The target was the beta subunit (hemoprotein) of sulfite reductase from Alphaproteobacteria, possibly a single domain of it.

Target sequence: MKVITANRLIDGEVVFQGENGAWVELIGEARLLEGKDAVAEALALAAKSVASREIVDPYDIEIKDENGKRVPERLREKIRAAGPTTHPALGKQARA

Starting binder sequence: SKREEEKRIFDEFLEKLKDKDIKKYLKKKRESEYFDEIMGWIARGLKKGMSYEETGRDLVEFLKEVEQ

The two are predicted to dock like this:
């Protein structure tokens, strides 16, 4: 299972491609992708977001279920996704 | 070099921390293979308006979780 991650251009925030082609901060809201064709289609859609200057550096990452939570498989991606978490509305439990 | 500039920024961040345990823990990460990701976390925290102390504590709490 894969998701697409990128950095939002305006503030540098780590984001994920959602169901509507929108970019979300929570990995749990990301569009899940199965197989290379789904990933290729999602990356092609992400390229439009690069062209419109919404995001930079889109790429796919592997996801696993860890204690009922969706988390990246690689530690590098876990660090990127997790923080910082002090968004006032989300608290620590919103670490992605 | 760019790496040297990043290390200098990291050292300045550490200097402004008051909590000695947080500072000591993060000093160990100066040579981490995940240094770029750690710098990215710090930059994003500060850009969101988090204090230096808040950013460092949040980061250390997370790193301790994943290293356990």
């Amino acid at each position: 299972m894969k998701v697409i991650t990128a950095n939002r251009l305006i503030d540098g925030e780590v984001v994920f491609q959602g169901e509507n082609g929108a970019w979300v901060e929570l990995i749990g809201e990301a569009r899940l992708l199965e197989g290379k064709d789904a990933v290729a289609e999602a990356l092609a859609l992400a390229a439009k977001s690069v062209a419109s200057r919404e995001i930079v550096d889109p790429y796919d990452i592997e996801i696993k279920d860890e204690n009922g939570k969706r988390v990246p498989e690689r530690l590098r991606e876990k660090i990127r996704a997790a923080g910082p978490t002090t968004h006032p509305a989300l608290g620590k439990q919103a670490r992605a | 070099s760019k790496r040297e500039e990043e290390k200098r920024i990291f050292d300045e961040f550490l200097e402004k921390l008051k909590d000695k345990d947080i500072k000591k823990y993060l000093k160990k990460k100066r040579e981490s293979e995940y240094f770029d990701e750690i710098m990215g976390w710090i930059a994003r925290g500060l850009k969101k308006g988090m204090s230096y102390e808040e950013t460092g504590r949040d980061l250390v709490e997370f790193l301790k979780e994943v290293e356990q």

All structures and outcomes below were computed, and none was confirmed by experiment.

## Step 1: Lys47Arg

Lys47Arg, in helix 3 of the binder, was likely a wash for predicted binding. Lysine had rested against target Asp11, and arginine kept that contact while adding a hydrogen bond to its backbone. Binder Lys48, however, lost its hydrogen bond to the backbone of target Pro84. The exchange preserved the positive charge, and the starting design remained the current lead.

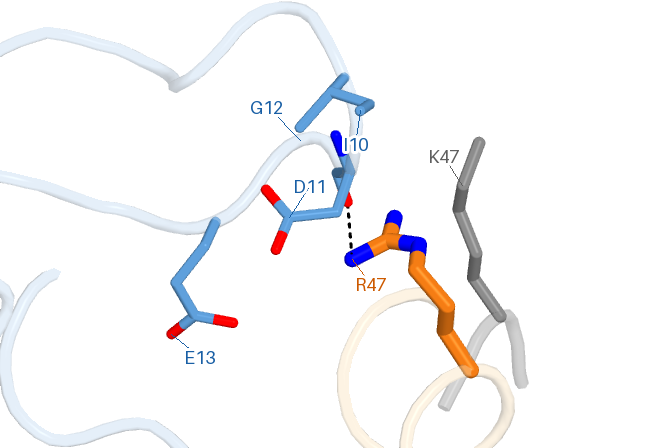
Lys47Arg beside target Ile10, Asp11, Gly12 and Glu13, with the old side chain in gray, the new one in orange and target residues in blue. Only one of the repeated predictions is pictured each time, with dashes for its possible hydrogen bonds; a bond that most other predictions lack is treated as absent in the text.

## Step 2: Lys48Glu

The Lys48Glu variant showed poorer predicted binding. Lys48, in helix 3, had formed a salt bridge with target Glu13 and a hydrogen bond to the Pro84 backbone. Glutamate lost both and placed a negative charge near Glu13, while binder Arg44 lost its hydrogen bond to the backbone of target Gly83. A new salt bridge from Glu48 to target Arg95 apparently fell short of compensating.

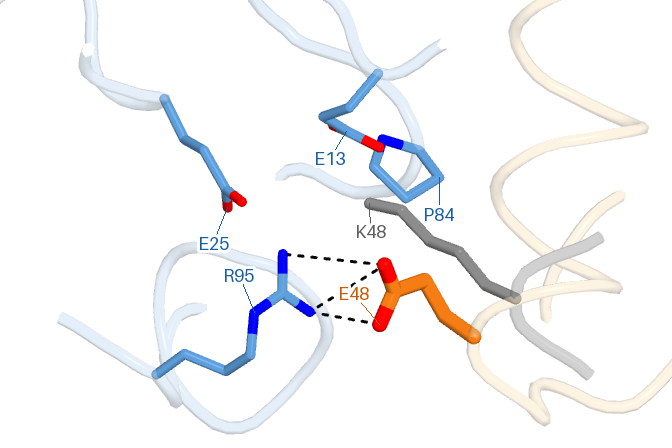
Lys48Glu with target Glu13, Pro84 and Arg95.

## Step 3: Glu37Val

The Glu37Val variant gained predicted affinity and became the current lead. Like glutamate, valine at this helix 3 position lay against target Arg76 and Ile79, but a small hydrophobic side chain probably suited the isoleucine better. Neighboring binder Asp36 also formed a salt bridge with Arg76, giving that charge a partner. The gain came even though binder Lys48 lost its hydrogen bond to target Pro84.

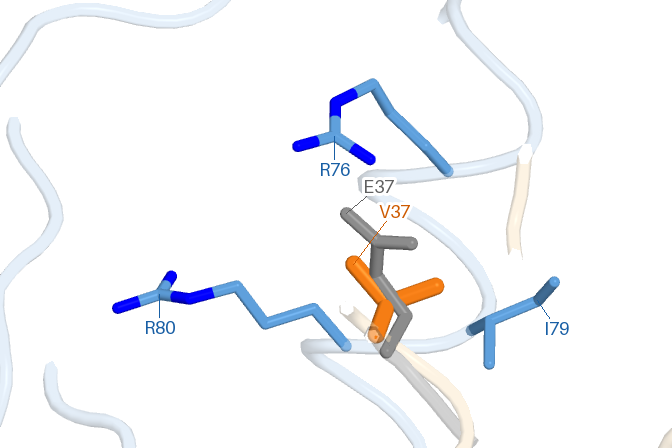
Glu37Val with target Arg76, Ile79 and Arg80.

## Step 4: Gly45Tyr

Gly45Tyr was likely a major setback for predicted binding. Glycine, in helix 3, had only grazed target Pro84, whereas tyrosine pressed against it. Binder Arg44 lost its contacts with target Val14 and Pro84 and its hydrogen bond to Gly83. The ring appeared to crowd a spot where the absence of a side chain had let the helix sit close.

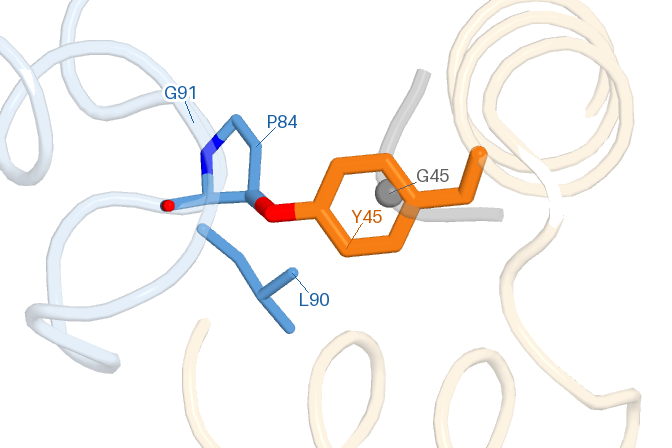
Gly45Tyr with target Pro84, Leu90 and Gly91.

## Step 5: Phe62Trp

The Phe62Trp variant showed weaker binding in the prediction. From helix 4, phenylalanine had covered Lys78, Ile79 and Ala82 on a target helix, but tryptophan retained only Ala82. Binder Arg44 also lost its hydrogen bond to the backbone of target Arg80. The larger ring probably fitted this surface poorly, and new contacts from binder Met50 and Asp58 did not offset the loss.

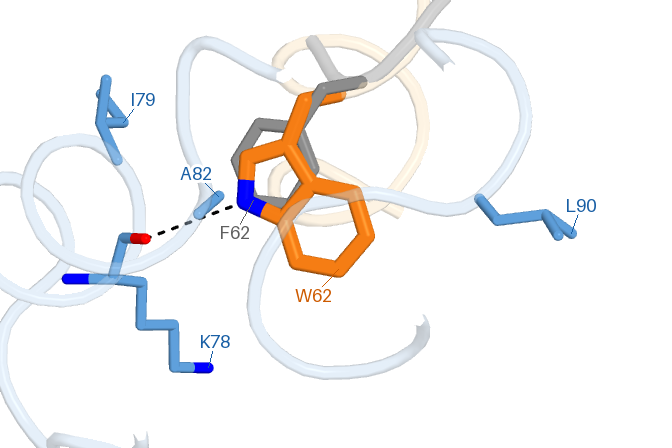
Phe62Trp with target Lys78, Ile79 and Ala82.

## Step 6: Arg44Asn

The Arg44Asn variant lost much of its predicted affinity. Arginine had reached from helix 3 across target Glu13, Val14 and Pro84 and donated hydrogen bonds to the backbone at Arg80 and Gly83. Asparagine managed only a hydrogen bond to Glu13. It was presumably too short to span the target's strand, helix and loop, and new backbone hydrogen bonds from binder Trp41 and Lys47 were no replacement.

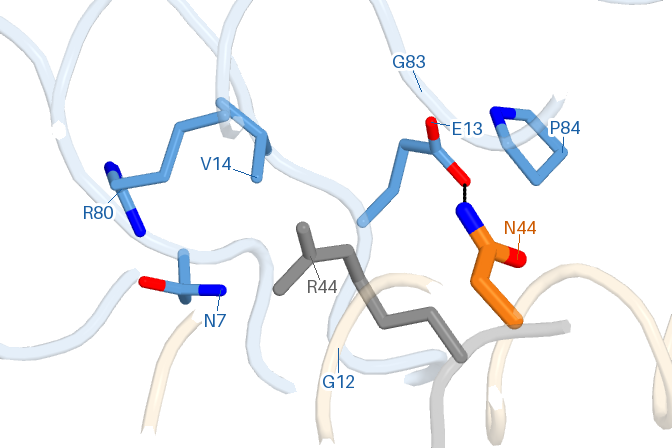
Arg44Asn with target Glu13, Val14, Arg80, Gly83 and Pro84.

## Step 7: Lys47Arg, Met50Leu and Asp58Glu

Together, Lys47Arg, Met50Leu and Asp58Glu were likely neutral for predicted binding. Arg47 added hydrogen bonds to the backbone of target Ile10 and Asp11. In a binder loop, Leu50 kept methionine's contact with target Pro84 and traded Pro88 for Thr86. Glu58, in helix 4, retained the hydrogen bond to the Thr85 backbone and also reached Pro84. These gains may have been cancelled as binder Tyr34 left target Arg76 and binder Arg44 lost its bond to Arg80. The current lead stood.

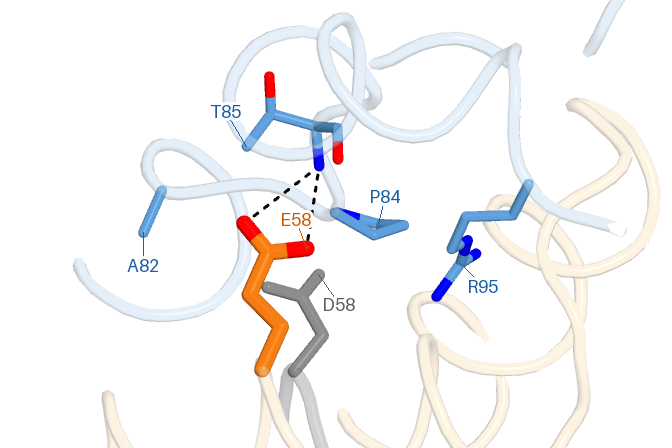
Asp58Glu with target Ala82, Pro84, Thr85 and Arg95.

## Step 8: Asp36Asn, Val37Leu and Asp58Met

The variant combining Asp36Asn, Val37Leu and Asp58Met showed far poorer predicted binding. It could not be placed reliably on the target, so its contacts were unknown. The substitutions removed the charge paired with target Arg76, enlarged the side chain against Arg76 and Ile79, and replaced the carboxylate bonded to the Thr85 backbone. Any of these could have contributed.

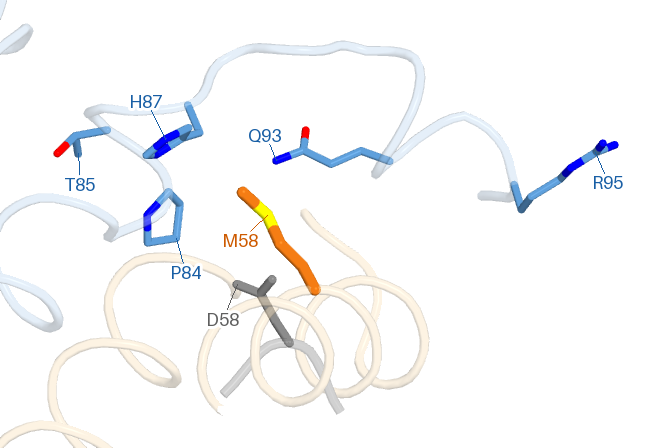
Asp58Met with target Pro84, Thr85 and Arg95.

## Step 9: Met50Leu, Asp58Glu and Val66Asn

With Met50Leu, Asp58Glu and Val66Asn, the binder gained predicted affinity, and all three substitutions passed into the current lead. Leu50 again met target Pro84 and Thr86, while the longer Glu58 kept the Thr85 hydrogen bond and lay against Pro84 and Pro88. In helix 4, Val66 had contacted target Leu75, whereas Asn66 only brushed Leu75 and Lys78. Binder Arg44 lost its hydrogen bond to target Arg80 and sat near that like charge.

The first two substitutions had brought no gain alongside Lys47Arg in step 7, which hinted at a role for Asn66. It was not tested alone, however, and its sparse contacts did not explain the improvement.

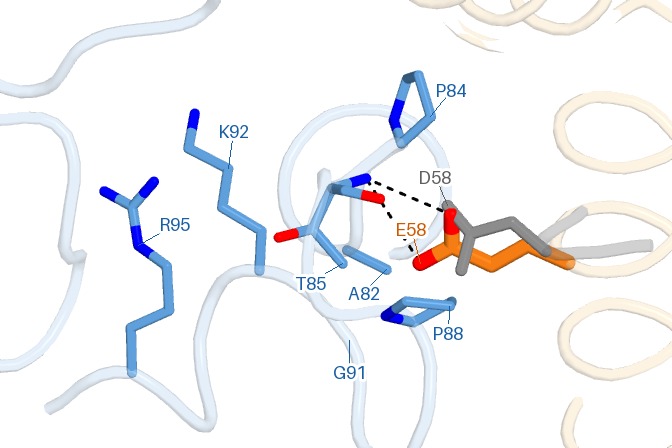
Asp58Glu with target Pro84, Thr85 and Pro88.

## Step 10: Gly45Phe

Gly45Phe was likely a severe setback for predicted affinity. The ring made the firm contact with target Pro84 that glycine lacked, but the binder shifted on the target. Binder Val37 lost target Ile79, Trp41 lost Ala82 and Arg44 lost Glu13, although Arg44 and Phe62 found new partners. Together with step 4, this implicated aromatic bulk rather than the tyrosine hydroxyl.

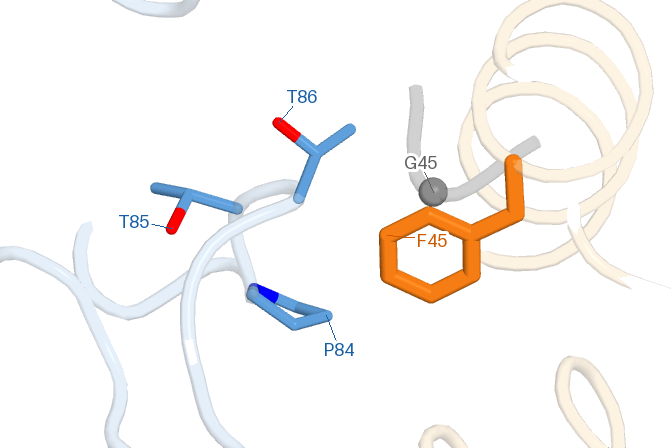
Gly45Phe with target Pro84, Thr85 and Thr86.

## Step 11: Asp36Val, Lys47Arg and Phe62Trp

The Asp36Val, Lys47Arg and Phe62Trp variant showed much weaker predicted binding, and no dependable binding arrangement emerged. Valine could not preserve the Asp36 salt bridge with target Arg76. On earlier designs, Phe62Trp alone had been unfavorable and Lys47Arg alone neutral. Suspicion therefore fell on positions 36 and 62, though their effects could not be separated.

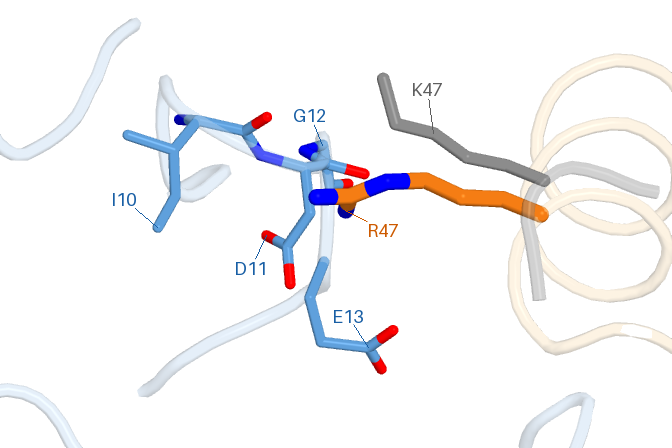
Lys47Arg with target Ile10, Asp11, Gly12 and Glu13, the variant being laid onto the earlier design's pose.

## Step 12: Leu50Phe, Glu58Tyr and Phe62His

The binder carrying Leu50Phe, Glu58Tyr and Phe62His lost a great deal of predicted affinity. Phe50 added target Thr85 to leucine's contacts. Tyr58 lay against Thr86 and Pro88 but gave up Pro84 and the Thr85 hydrogen bond. His62 kept Ala82 and bonded to the Pro88 backbone, yet left Lys78 and Ile79. The new loop contacts seemed a poor trade for the lost hydrogen bond and helix packing, but no single substitution could be blamed.

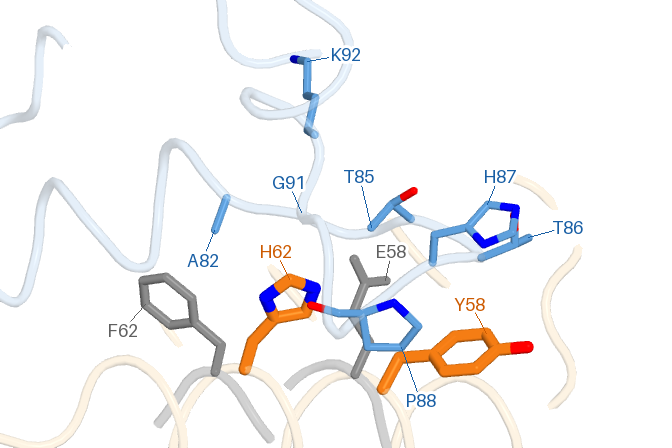
Phe62His and Glu58Tyr with target Ala82, Thr85, Thr86 and Pro88.

## Step 13: Leu50Trp

Leu50Trp was likely a setback for predicted binding. Leucine had touched target Pro84 and Thr86, while tryptophan touched only Pro84. Binder Glu58 also lost its contacts with target Pro84 and Pro88 and its hydrogen bond to Thr85. The bulky indole probably disturbed the way these two binder residues shared the target loop.

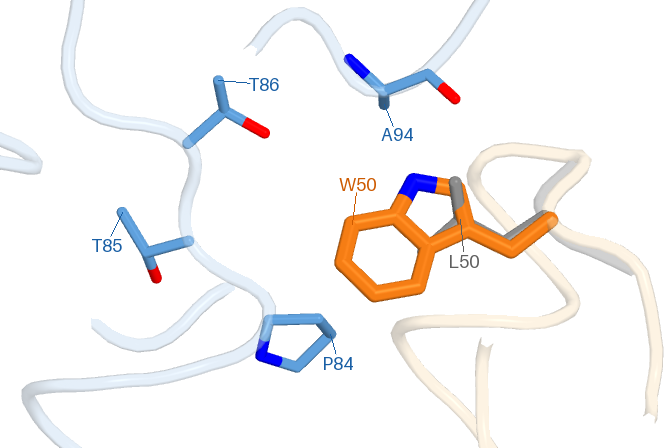
Leu50Trp with target Pro84, Thr85 and Thr86.

## Step 14: Asn66Trp

The Asn66Trp variant showed reduced predicted binding. Where asparagine had hardly met the target, tryptophan spread over Leu75, Lys78, Ile79 and Ala82. Binder Glu58 gained a hydrogen bond to target Thr85, while binder Tyr34 lost its contact with Arg76. The contacts did not clearly explain the decline, and covering more hydrophobic surface here brought no net benefit.

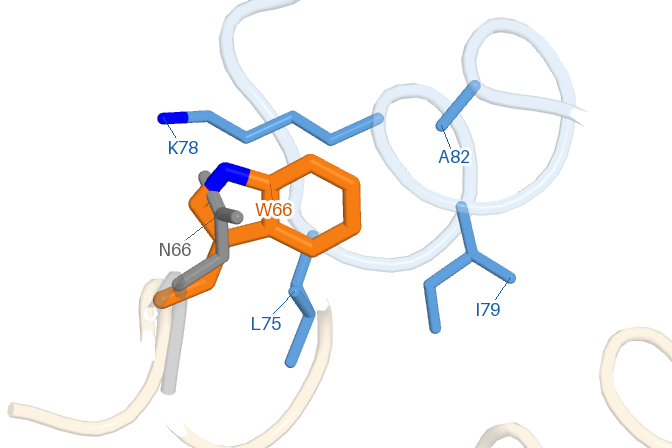
Asn66Trp with target Leu75, Lys78, Ile79 and Ala82.

## Step 15: Thr55Ile

The Thr55Ile variant gained affinity in the prediction and became the current lead. Neither residue at this helix 4 position made a persistent contact with the target, and the only interface change was that binder Arg44 stopped touching target Glu13. The contacts thus did not account for the gain. The more hydrophobic isoleucine may have improved packing within the binder itself.

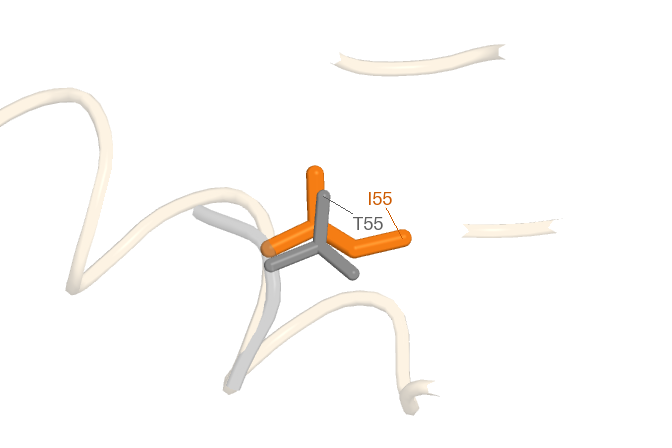
Thr55Ile, with no target residue close enough to be drawn.

## Step 16: Ile9Lys, Lys20Glu and Lys47Arg

The combination of Ile9Lys, Lys20Glu and Lys47Arg likely made little difference to predicted binding and was not retained. Binder positions 9 and 20, in helices 1 and 2, had no lasting target contact before or after. Arg47 only skimmed target Asp11 and Gly12, where lysine had rested on Asp11, and binder Arg44 regained target Glu13. Such small changes were consistent with the outcome.

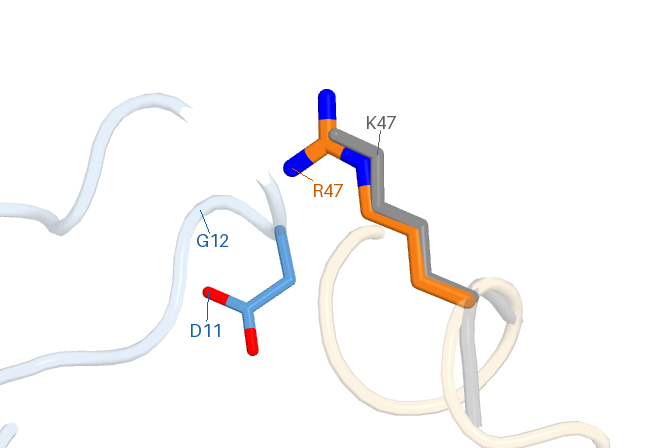
Lys47Arg with target Asp11 and Gly12.

## Step 17: Lys47Arg

The Lys47Arg variant showed essentially unchanged predicted binding, so the current lead kept lysine. Arginine maintained the contact with target Asp11 and added hydrogen bonds to the backbone of Ile10 and Asp11. As in step 1, the extra bonding gave no advantage, perhaps because water competes well for such groups at the edge of an interface.

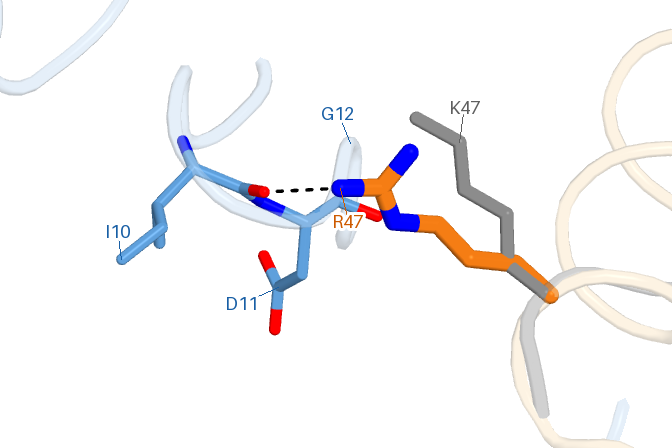
Lys47Arg with target Ile10, Asp11 and Gly12.

## Step 18: Lys48Asn

The Lys48Asn variant suffered a large loss of predicted affinity. Lysine had paired with target Glu13 and lain against Pro84, whereas the short, neutral asparagine scarcely reached Glu13. Binder Arg44 lost its hydrogen bond to target Gly83, and binder Glu58 lost Pro84. With step 2, this suggested a need for a long, positive side chain, since the decline occurred even without introducing charge repulsion.

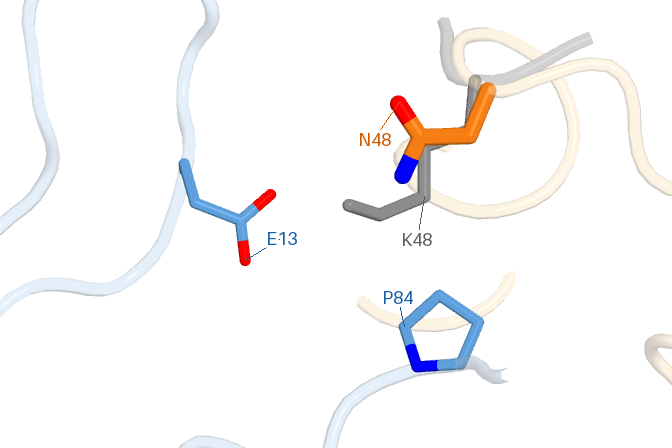
Lys48Asn with target Glu13 and Pro84.

## The resulting design

The best design overall came from step 15 and carried Glu37Val, Met50Leu, Thr55Ile, Asp58Glu and Val66Asn. Its interface was modelled with confidence, and its predicted binding was far better than that of the starting design.

Final binder sequence: SKREEEKRIFDEFLEKLKDKDIKKYLKKKRESEYFDVIMGWIARGLKKGLSYEEIGRELVEFLKENEQ

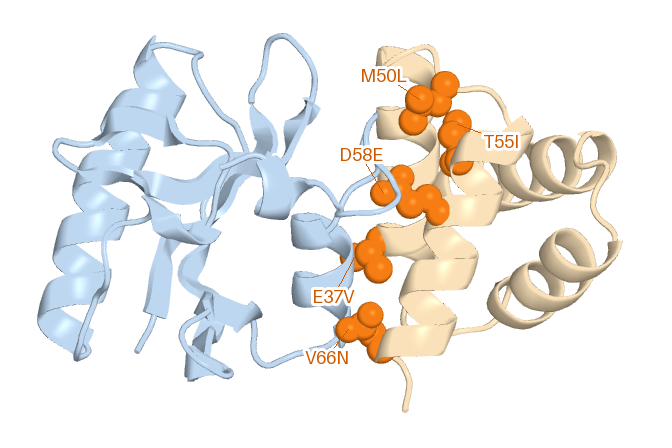
The final complex, with the target in pale blue, the binder in pale orange and side chains that differ from the start as orange spheres.

## What the predictions favored

The predictions favored hydrophobic coverage of the target helix around Ile79, supplied by binder Tyr34, Val37, Trp41, Phe62 and Leu63. Valine was preferred to glutamate at position 37, and phenylalanine to tryptophan at 62. Tyr34, Trp41 and Leu63 were never varied, so their importance rested on contacts alone.

The clearest polar preferences were for long, positive side chains: binder Arg44 bonded to the target Gly83 backbone, and binder Lys48 paired with target Glu13. Position 47 accepted lysine or arginine. Every lead kept an acid at 58, bonded to the target Thr85 backbone, and an acid at 36, which paired with target Arg76 from step 3 onward. Both acids were removed only alongside other substitutions, making that evidence weaker.

Near target Pro84, the predictions favored glycine at binder position 45 and a moderate aliphatic side chain at 50. Away from the target, isoleucine was preferred to threonine at 55. The changes to avoid were shortening Arg44, neutralizing or reversing Lys48, and placing aromatic rings at 45 or tryptophan at 50, 62 or 66.